Point mutations in a minibinder against a MerR family transcriptional regulator

The target was a MerR family transcriptional regulator from Pseudomonadota.

Target sequence: MHADRLPNHFTIGQASRQSGVSAKAIRHYESLGLMPQVPRRGSYRLYQPEHIDAIRLIRRAQALGFTLAELRLLGTDACTPDWPRFVLALSHKRAALAAEIKRLQALDTELARA

Starting binder sequence: PEYHYPIWLIILEPSMSPREKFQATKELIAKSEDLDYKISSLEGLWYYLKARLKEGAPDAEEIREVLEEIERALERVRRAKRAAQ

Folding the sequences together gives this model.
Amino acid sequence: MHADRLPNHFTIGQASRQSGVSAKAIRHYESLGLMPQVPRRGSYRLYQPEHIDAIRLIRRAQALGFTLAELRLLGTDACTPDWPRFVLALSHKRAALAAEIKRLQALDTELARA
Amino acid sequence: PEYHYPIWLIILEPSMSPREKFQATKELIAKSEDLDYKISSLEGLWYYLKARLKEGAPDAEEIREVLEEIERALERVRRAKRAAQ
């Protein structure tokens, strides 16, 4: 109560604007257990900065190619994640990105000569 | 049982150094009494940093230092798990 300060909370609409993630997606993340529990005041959810951070990170993981089903397994079954497979997948994604960066740099050099 | 903040969220955070990731991991697992969760979280960070080191990360010296600390933390938690059986 006294330590649980009131000042930095967001409505669902504000959390959506702050994170760049739709309200529908935020509620979906919440229902899947992918983010910290959101306190309530009556019927309203009180999103805090830690929730905004989690929402952004979940969206970022999806942008890296992880499905919500995959994230839920990693986030809700901490006892047996396949960490070698997870890290290998990250390495493969990074290698593919590095190749694309090299290609784009070559193109930029080409345009600069024209 | 409380929400177990998944370690991959820390692993994927681009703004954190290896040291910051380890510190955040320690603070996160300290809130839990689930020894399997603690072990899994430390292992996840360990595997990630090992891979970074193999790929030639520019912060290799920091990574090596953090890896040693993770390994010591893992030893302590694994010992505690064995003692609880």
């Amino acid at each position: 109560m006294h330590a649980d300060r009131l000042p930095n909370h967001f409505t669902i609409g504000q959390a959506s604007r702050q994170s760049g993630v739709s309200a529908k997606a935020i509620r979906h993340y919440e229902s899947l257990g992918l983010m910290p529990q959101v306190p309530r005041r009556g019927s309203y959810r009180l999103y805090q900065p830690e929730h905004i951070d989690a929402i952004r990170l979940i969206r970022r993981a999806q942008a890296l190619g992880f499905t919500l089903a995959e994230l839920r397994l990693l986030g809700t079954d901490a006892c047996t994640p396949d960490w070698p497979r997870f890290v290998l997948a990250l390495s493969h994604k990074r290698a593919a990105l590095a190749a694309e960066i090299k290609r784009l740099q070559a193109l930029d050099t080409e345009l600069a000569r024209a | 049982p409380e929400y177990h903040y998944p370690i991959w969220l820390i692993i994927l955070e681009p703004s954190m150094s290896p040291r910051e990731k380890f510190q955040a991991t320690k603070e996160l697992i300290a809130k839990s009494e689930d020894l399997d969760y603690k072990i899994s979280s430390l292992e996840g960070l360990w595997y990630y940093l090992k891979a970074r080191l193999k790929e030639g990360a520019p912060d290799a010296e920091e990574i090596r230092e953090v890896l040693e600390e993770i390994e010591r933390a893992l030893e302590r938690v694994r010992r505690a798990k064995r003692a609880a059986q």

All structures and binding outcomes described here were computed rather than measured.

The first mutant changed P to A at position 18, in the binder's second helix. Its affinity was estimated to be lower than that of the current lead, at this stage the starting design. P18 had made no consistent contact with the target, and the mutant could not be placed on the target with confidence, so contacts did not explain the decline. Proline was retained.

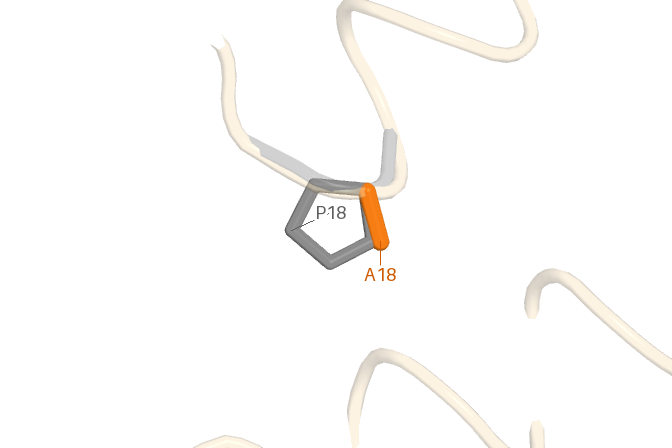
P to A at position 18, overlaid on the earlier design's pose with no target residue near enough to draw; in the close-ups the old side chain is gray, the new one orange and target residues blue. Each close-up shows one of several predicted models, with close polar atoms joined by dashes; some don't hold up in repeat predictions, and the text doesn't count them.

For P to K at position 6, in the first helix, the prediction was much better binding. P6 had no lasting contact with the target, whereas K6 lay against target D53 and formed a salt bridge with it. The binder also shifted its pose: its P1 met target C79, and its H4 hydrogen-bonded to the C79 backbone and rested on target P81. The gain probably reflected both the new charge pair and the repositioned N-terminus. This mutant became the current lead.

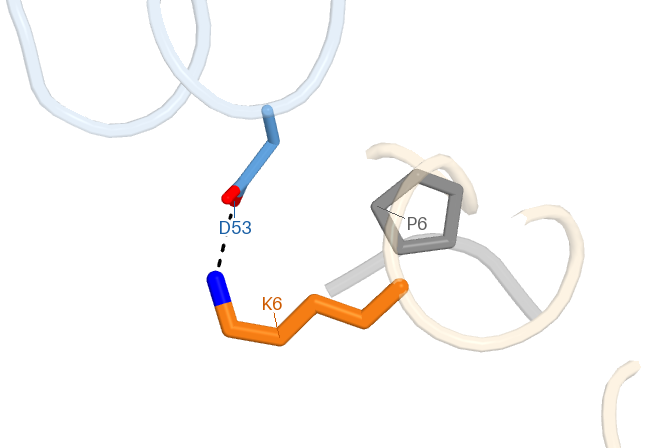
P to K at position 6 beside target D53, with the old binder overlaid on the new pose.

With E to L at position 13, in the loop after the first helix, the binder was expected to be a looser partner than the current lead. E13 had formed a salt bridge with target R60. L13 only grazed that arginine, although binder L12 gained contact with it. A hydrophobic side chain may have been poorly suited to a loop position beside a positive charge, and the mutation was dropped.

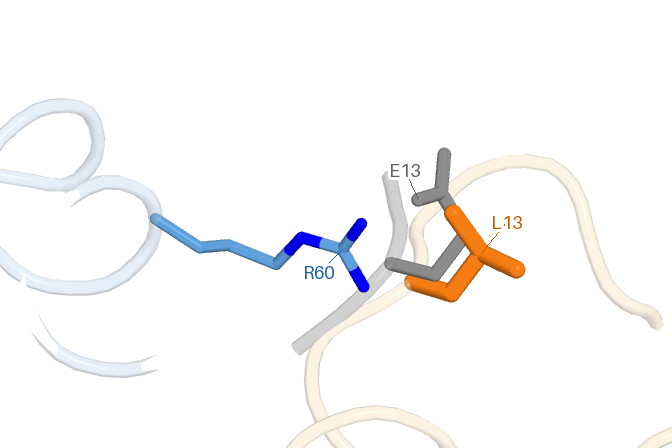
E to L at position 13, with target R60.

Changing Y to F at position 48, in the third helix, was predicted to preserve the affinity of the current lead. Y48 had packed against target L90, and F48 kept this contact while also reaching target F86. The ring appeared sufficient for this hydrophobic surface without its hydroxyl, but the extra contact brought no evident benefit. The lead kept Y48.

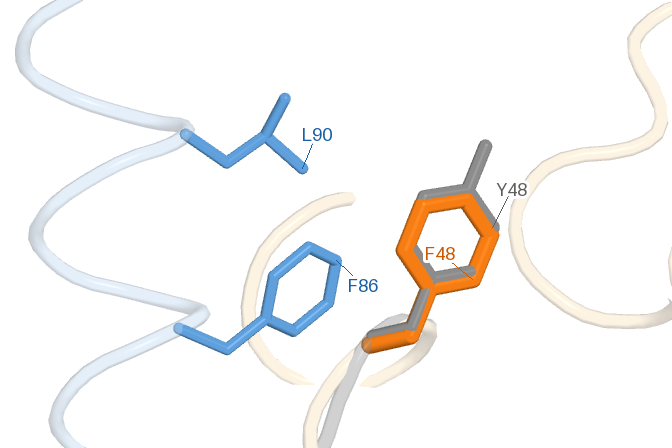
Y to F at position 48, with target F86 and L90.

The mutation G to P at position 44, also in the third helix, produced looser predicted binding than the current lead. G44 had scarcely touched target W83, and P44 pressed against it. Binder I11 lost its contacts with target W83 and F86, while near the N-terminus Y3 gained target A78 and Y5 moved from target D77 to T76. Added bulk beside W83 may have disturbed the neighboring packing, and proline also tends to distort helices. Glycine stayed.

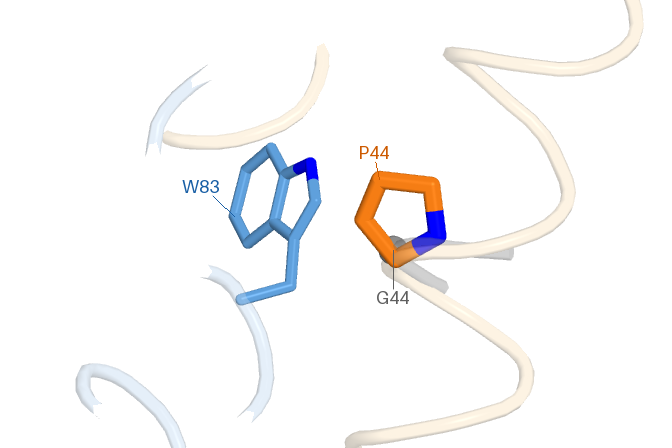
G to P at position 44, with target W83.

The affinity of the mutant with W to M at position 8, in the first helix, was estimated to be higher than that of the current lead. W8 had contacted target L57, T76, P81, W83 and F86. M8 kept the hydrophobic group of L57, W83 and F86 but no longer reached the loop residues T76 and P81. Binder Y3 now packed against target A78, and binder H4 formed hydrogen bonds with the A78 backbone, including a main-chain pairing. Contacts of binder Y5 with target D77 and binder A51 with target V87 were lost. The slimmer, more flexible methionine plausibly filled the hydrophobic site while letting the target loop settle against the binder's N-terminus. This mutant, carrying K6 and M8, became the current lead.

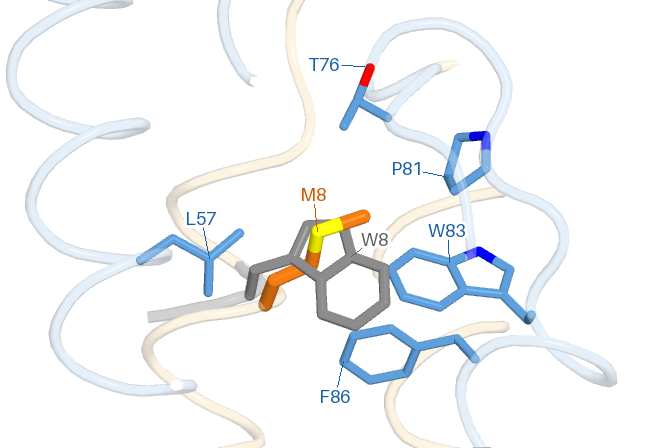
W to M at position 8, with target L57, T76, P81, W83 and F86.

For E to D at position 13, the likely result was no change in binding from the current lead. The shorter aspartate gave up the salt bridge with target R60 and made only marginal contact, much as leucine had. The bridge itself therefore seemed dispensable, and the earlier decline more likely came from replacing an acidic, polar group with a hydrophobic one, though the two mutants were made on different leads. E13 was kept.

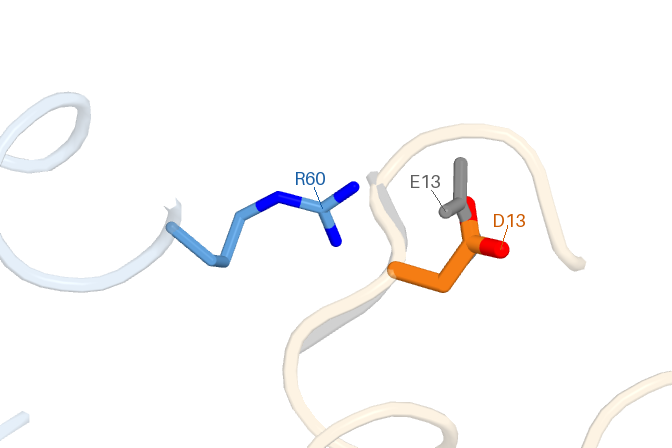
E to D at position 13, with target R60.

With L to N at position 12, at the end of the first helix, the binder was modelled as a far looser partner than the current lead. L12 had sat against target R60, L64, F86 and L90, whereas N12 kept only L90 and picked up target F66. Farther away, binder Y3 lost target E50 and C79, and binder H4 lost its main-chain pairing with target A78, although binder Y5 gained a hydrogen bond to the backbone of target L34. The large decline was consistent with the cost of placing a polar amide in a mostly hydrophobic site that offers little to replace its hydrogen bonds with water. The mutation was discarded.

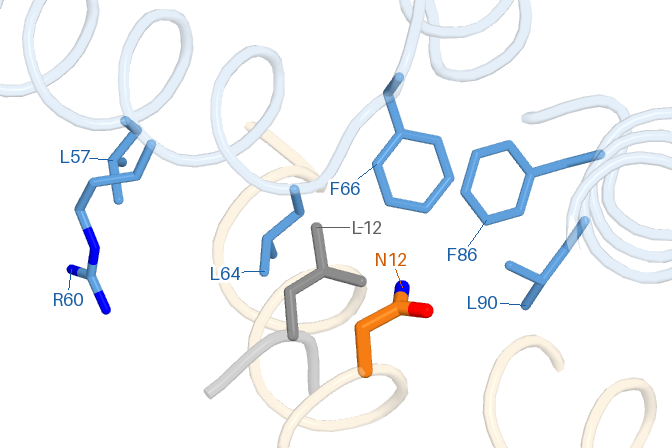
L to N at position 12, with target L57, R60, L64, F66, F86 and L90.

Changing E to Q at position 55, in the third helix, was predicted to leave affinity about where it stood in the current lead. E55 had a hydrogen bond to target S91 and a salt bridge to target R94, and Q55 hydrogen-bonded to both. Binder L9 lost its packing and backbone hydrogen bond with target R60, at no apparent net cost. A neutral polar group thus seemed able to stand in for the charge. The lead retained E55.

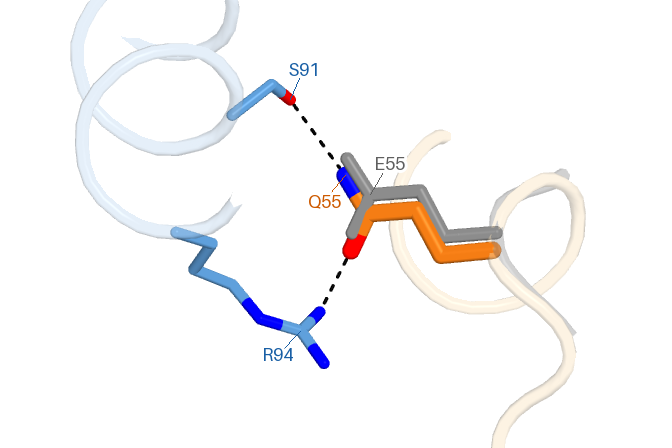
E to Q at position 55, with target S91 and R94.

The mutation G to R at position 44 gave weaker computed binding than the current lead. Where glycine had made only slight contact, R44 lay against target W83 and formed a backbone hydrogen bond with it. Binder Y47 and E55 also gained packing with target V87 and S91, respectively. However, binder Y3 lost target A78, and binder H4 lost both its main-chain pairing with A78 and its contact with target P81. As with proline, more contact at position 44 came with losses elsewhere, suggesting little room for a larger residue. Glycine was again retained.

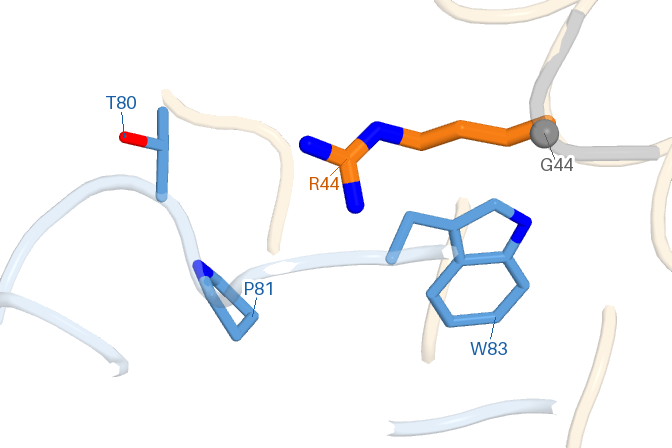
G to R at position 44, with target T80, P81 and W83.

The mutant with Y to F at position 47, in the third helix, had an estimated affinity close to that of the current lead. Both rings packed against target W83 and P84, which suggested that the aromatic surface made the contact and the hydroxyl added little. The mutation was not carried forward.

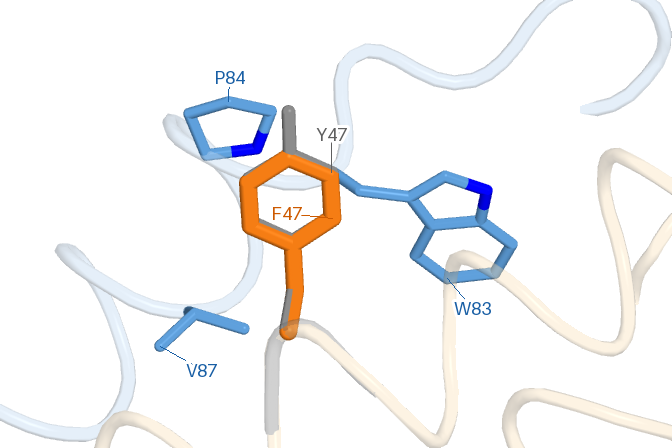
Y to F at position 47, with target W83, P84 and V87.

For Y to F at position 48, now tested alongside M8, the prediction was again essentially unchanged binding relative to the current lead. Either ring rested on target L90, and the contact with target F86 seen earlier did not recur. The hydroxyl appeared unimportant in both backgrounds, and Y48 remained.

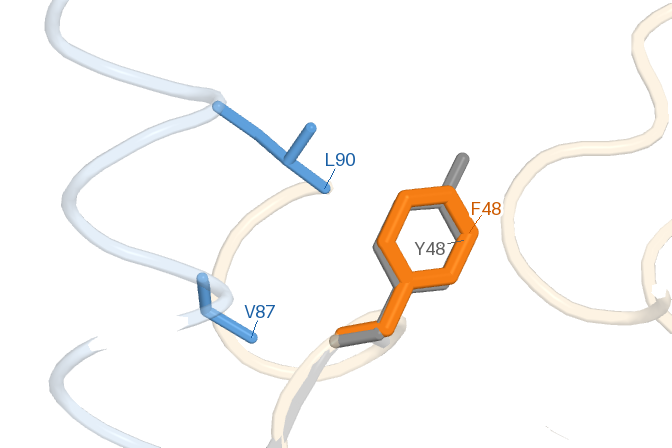
Y to F at position 48, with target V87 and L90.

With I to W at position 7, in the first helix, the binder was expected to hold the target less tightly than the current lead did. I7 had contacted target W83, and W7 reached both W83 and F86. Nearby, binder H4 gained packing with target A78 and binder M8 with target D77. However, binder K6 lost its salt bridge with target D53, Y3 lost target A78 and Y5 lost target E50. The bulky indole may have nudged the start of the helix out of place, costing more than its added contact returned. Isoleucine was kept.

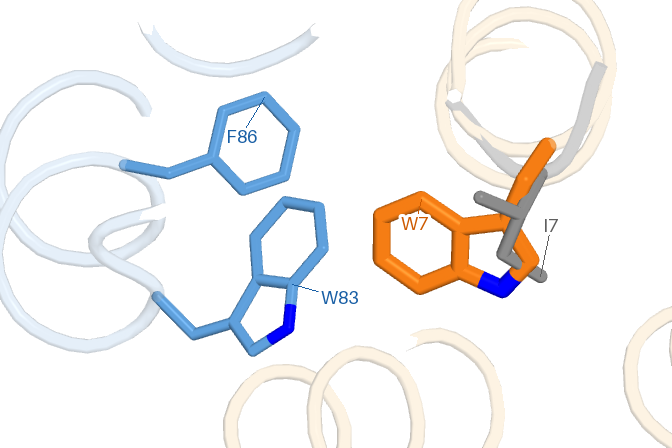
I to W at position 7, with target W83 and F86.

Changing K to R at position 6 was predicted to maintain the affinity of the current lead. Arginine reproduced both the packing and the salt bridge with target D53, and the only loss was the backbone hydrogen bond between binder L9 and target R60. Either long, positively charged side chain appeared to suit this site. The lead kept K6.

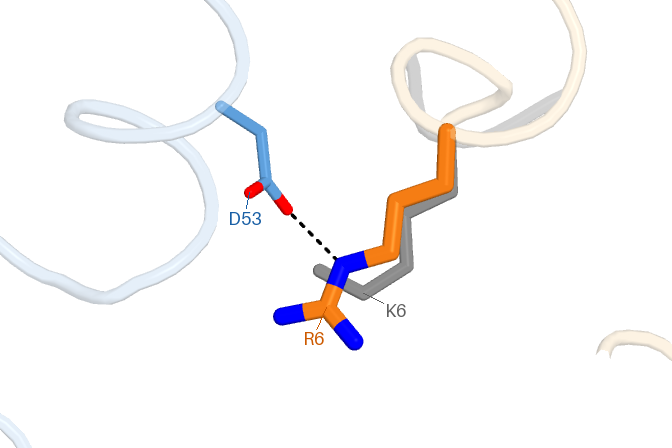
K to R at position 6, with target D53.

The mutation L to V at position 12 produced modelled binding roughly equivalent to that of the current lead. V12 retained target R60, F86 and L90 but did not reach L64. Binder P14 gained contact with R60, while binder L9 lost its packing and hydrogen bond there. Since valine and asparagine both gave up L64, their different outcomes suggested that hydrophobic character mattered more here than leucine's full length. L12 was retained.

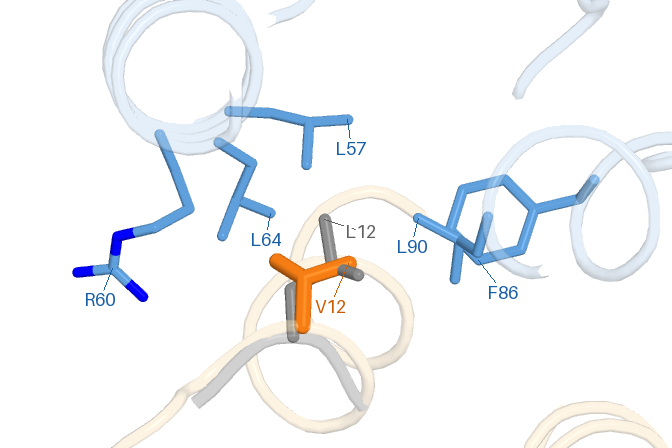
L to V at position 12, with target L57, R60, L64, F86 and L90.

The affinity of the mutant with P to T at position 1, at the binder's N-terminus, was estimated to be similar to that of the current lead. Both residues lay against target C79, so this contact did not appear to depend on the proline ring. The mutation was not adopted.

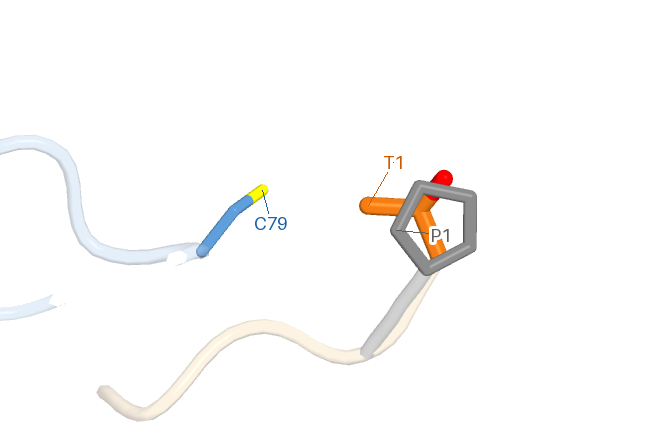
P to T at position 1, with target C79.

The best design overall combined P to K at position 6 with W to M at position 8. It was predicted to bind far better than the starting design, and its interface was modelled with confidence.

Final binder sequence: PEYHYKIMLIILEPSMSPREKFQATKELIAKSEDLDYKISSLEGLWYYLKARLKEGAPDAEEIREVLEEIERALERVRRAKRAAQ

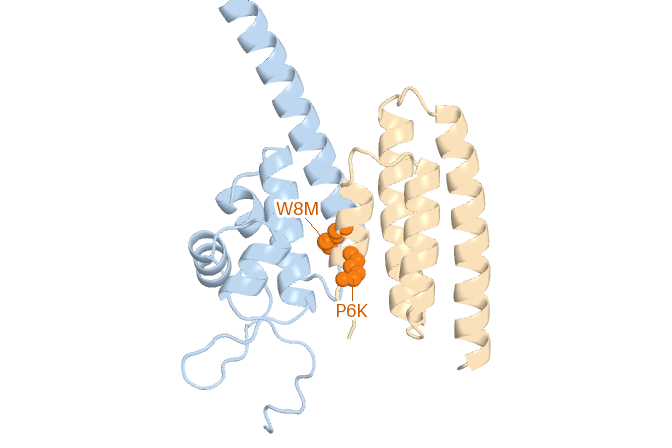
The whole final complex, with the target in pale blue, the binder in pale orange and the side chains that differ from the starting design as orange spheres.

Overall, the predictions favored a binder whose first helix covered the hydrophobic surface formed by target L57, L64, W83, F86 and L90, using I7, M8, L9, I11 and L12. Moderately sized nonpolar residues suited this surface: methionine was preferred to tryptophan at position 8, isoleucine to tryptophan at position 7, and either leucine or valine served at position 12. Position 6 called for lysine or arginine opposite target D53. Binder Y3, H4 and Y5 lay against the target loop around A78, and several mutants with weaker predicted binding had lost contacts there. In the third helix, S40 hydrogen-bonded to target W83, either tyrosine or phenylalanine served at positions 47 and 48, and glutamate or glutamine at position 55 engaged target S91 and R94. Either acidic residue was acceptable at position 13, near target R60.

The predictions argued most strongly against polar asparagine at position 12. They also disfavored leucine at position 13, replacing G44 with proline or arginine, and replacing P18 with alanine. Larger side chains that added contact with target W83 or F86 gave weaker predicted binding when they disturbed the surrounding interface.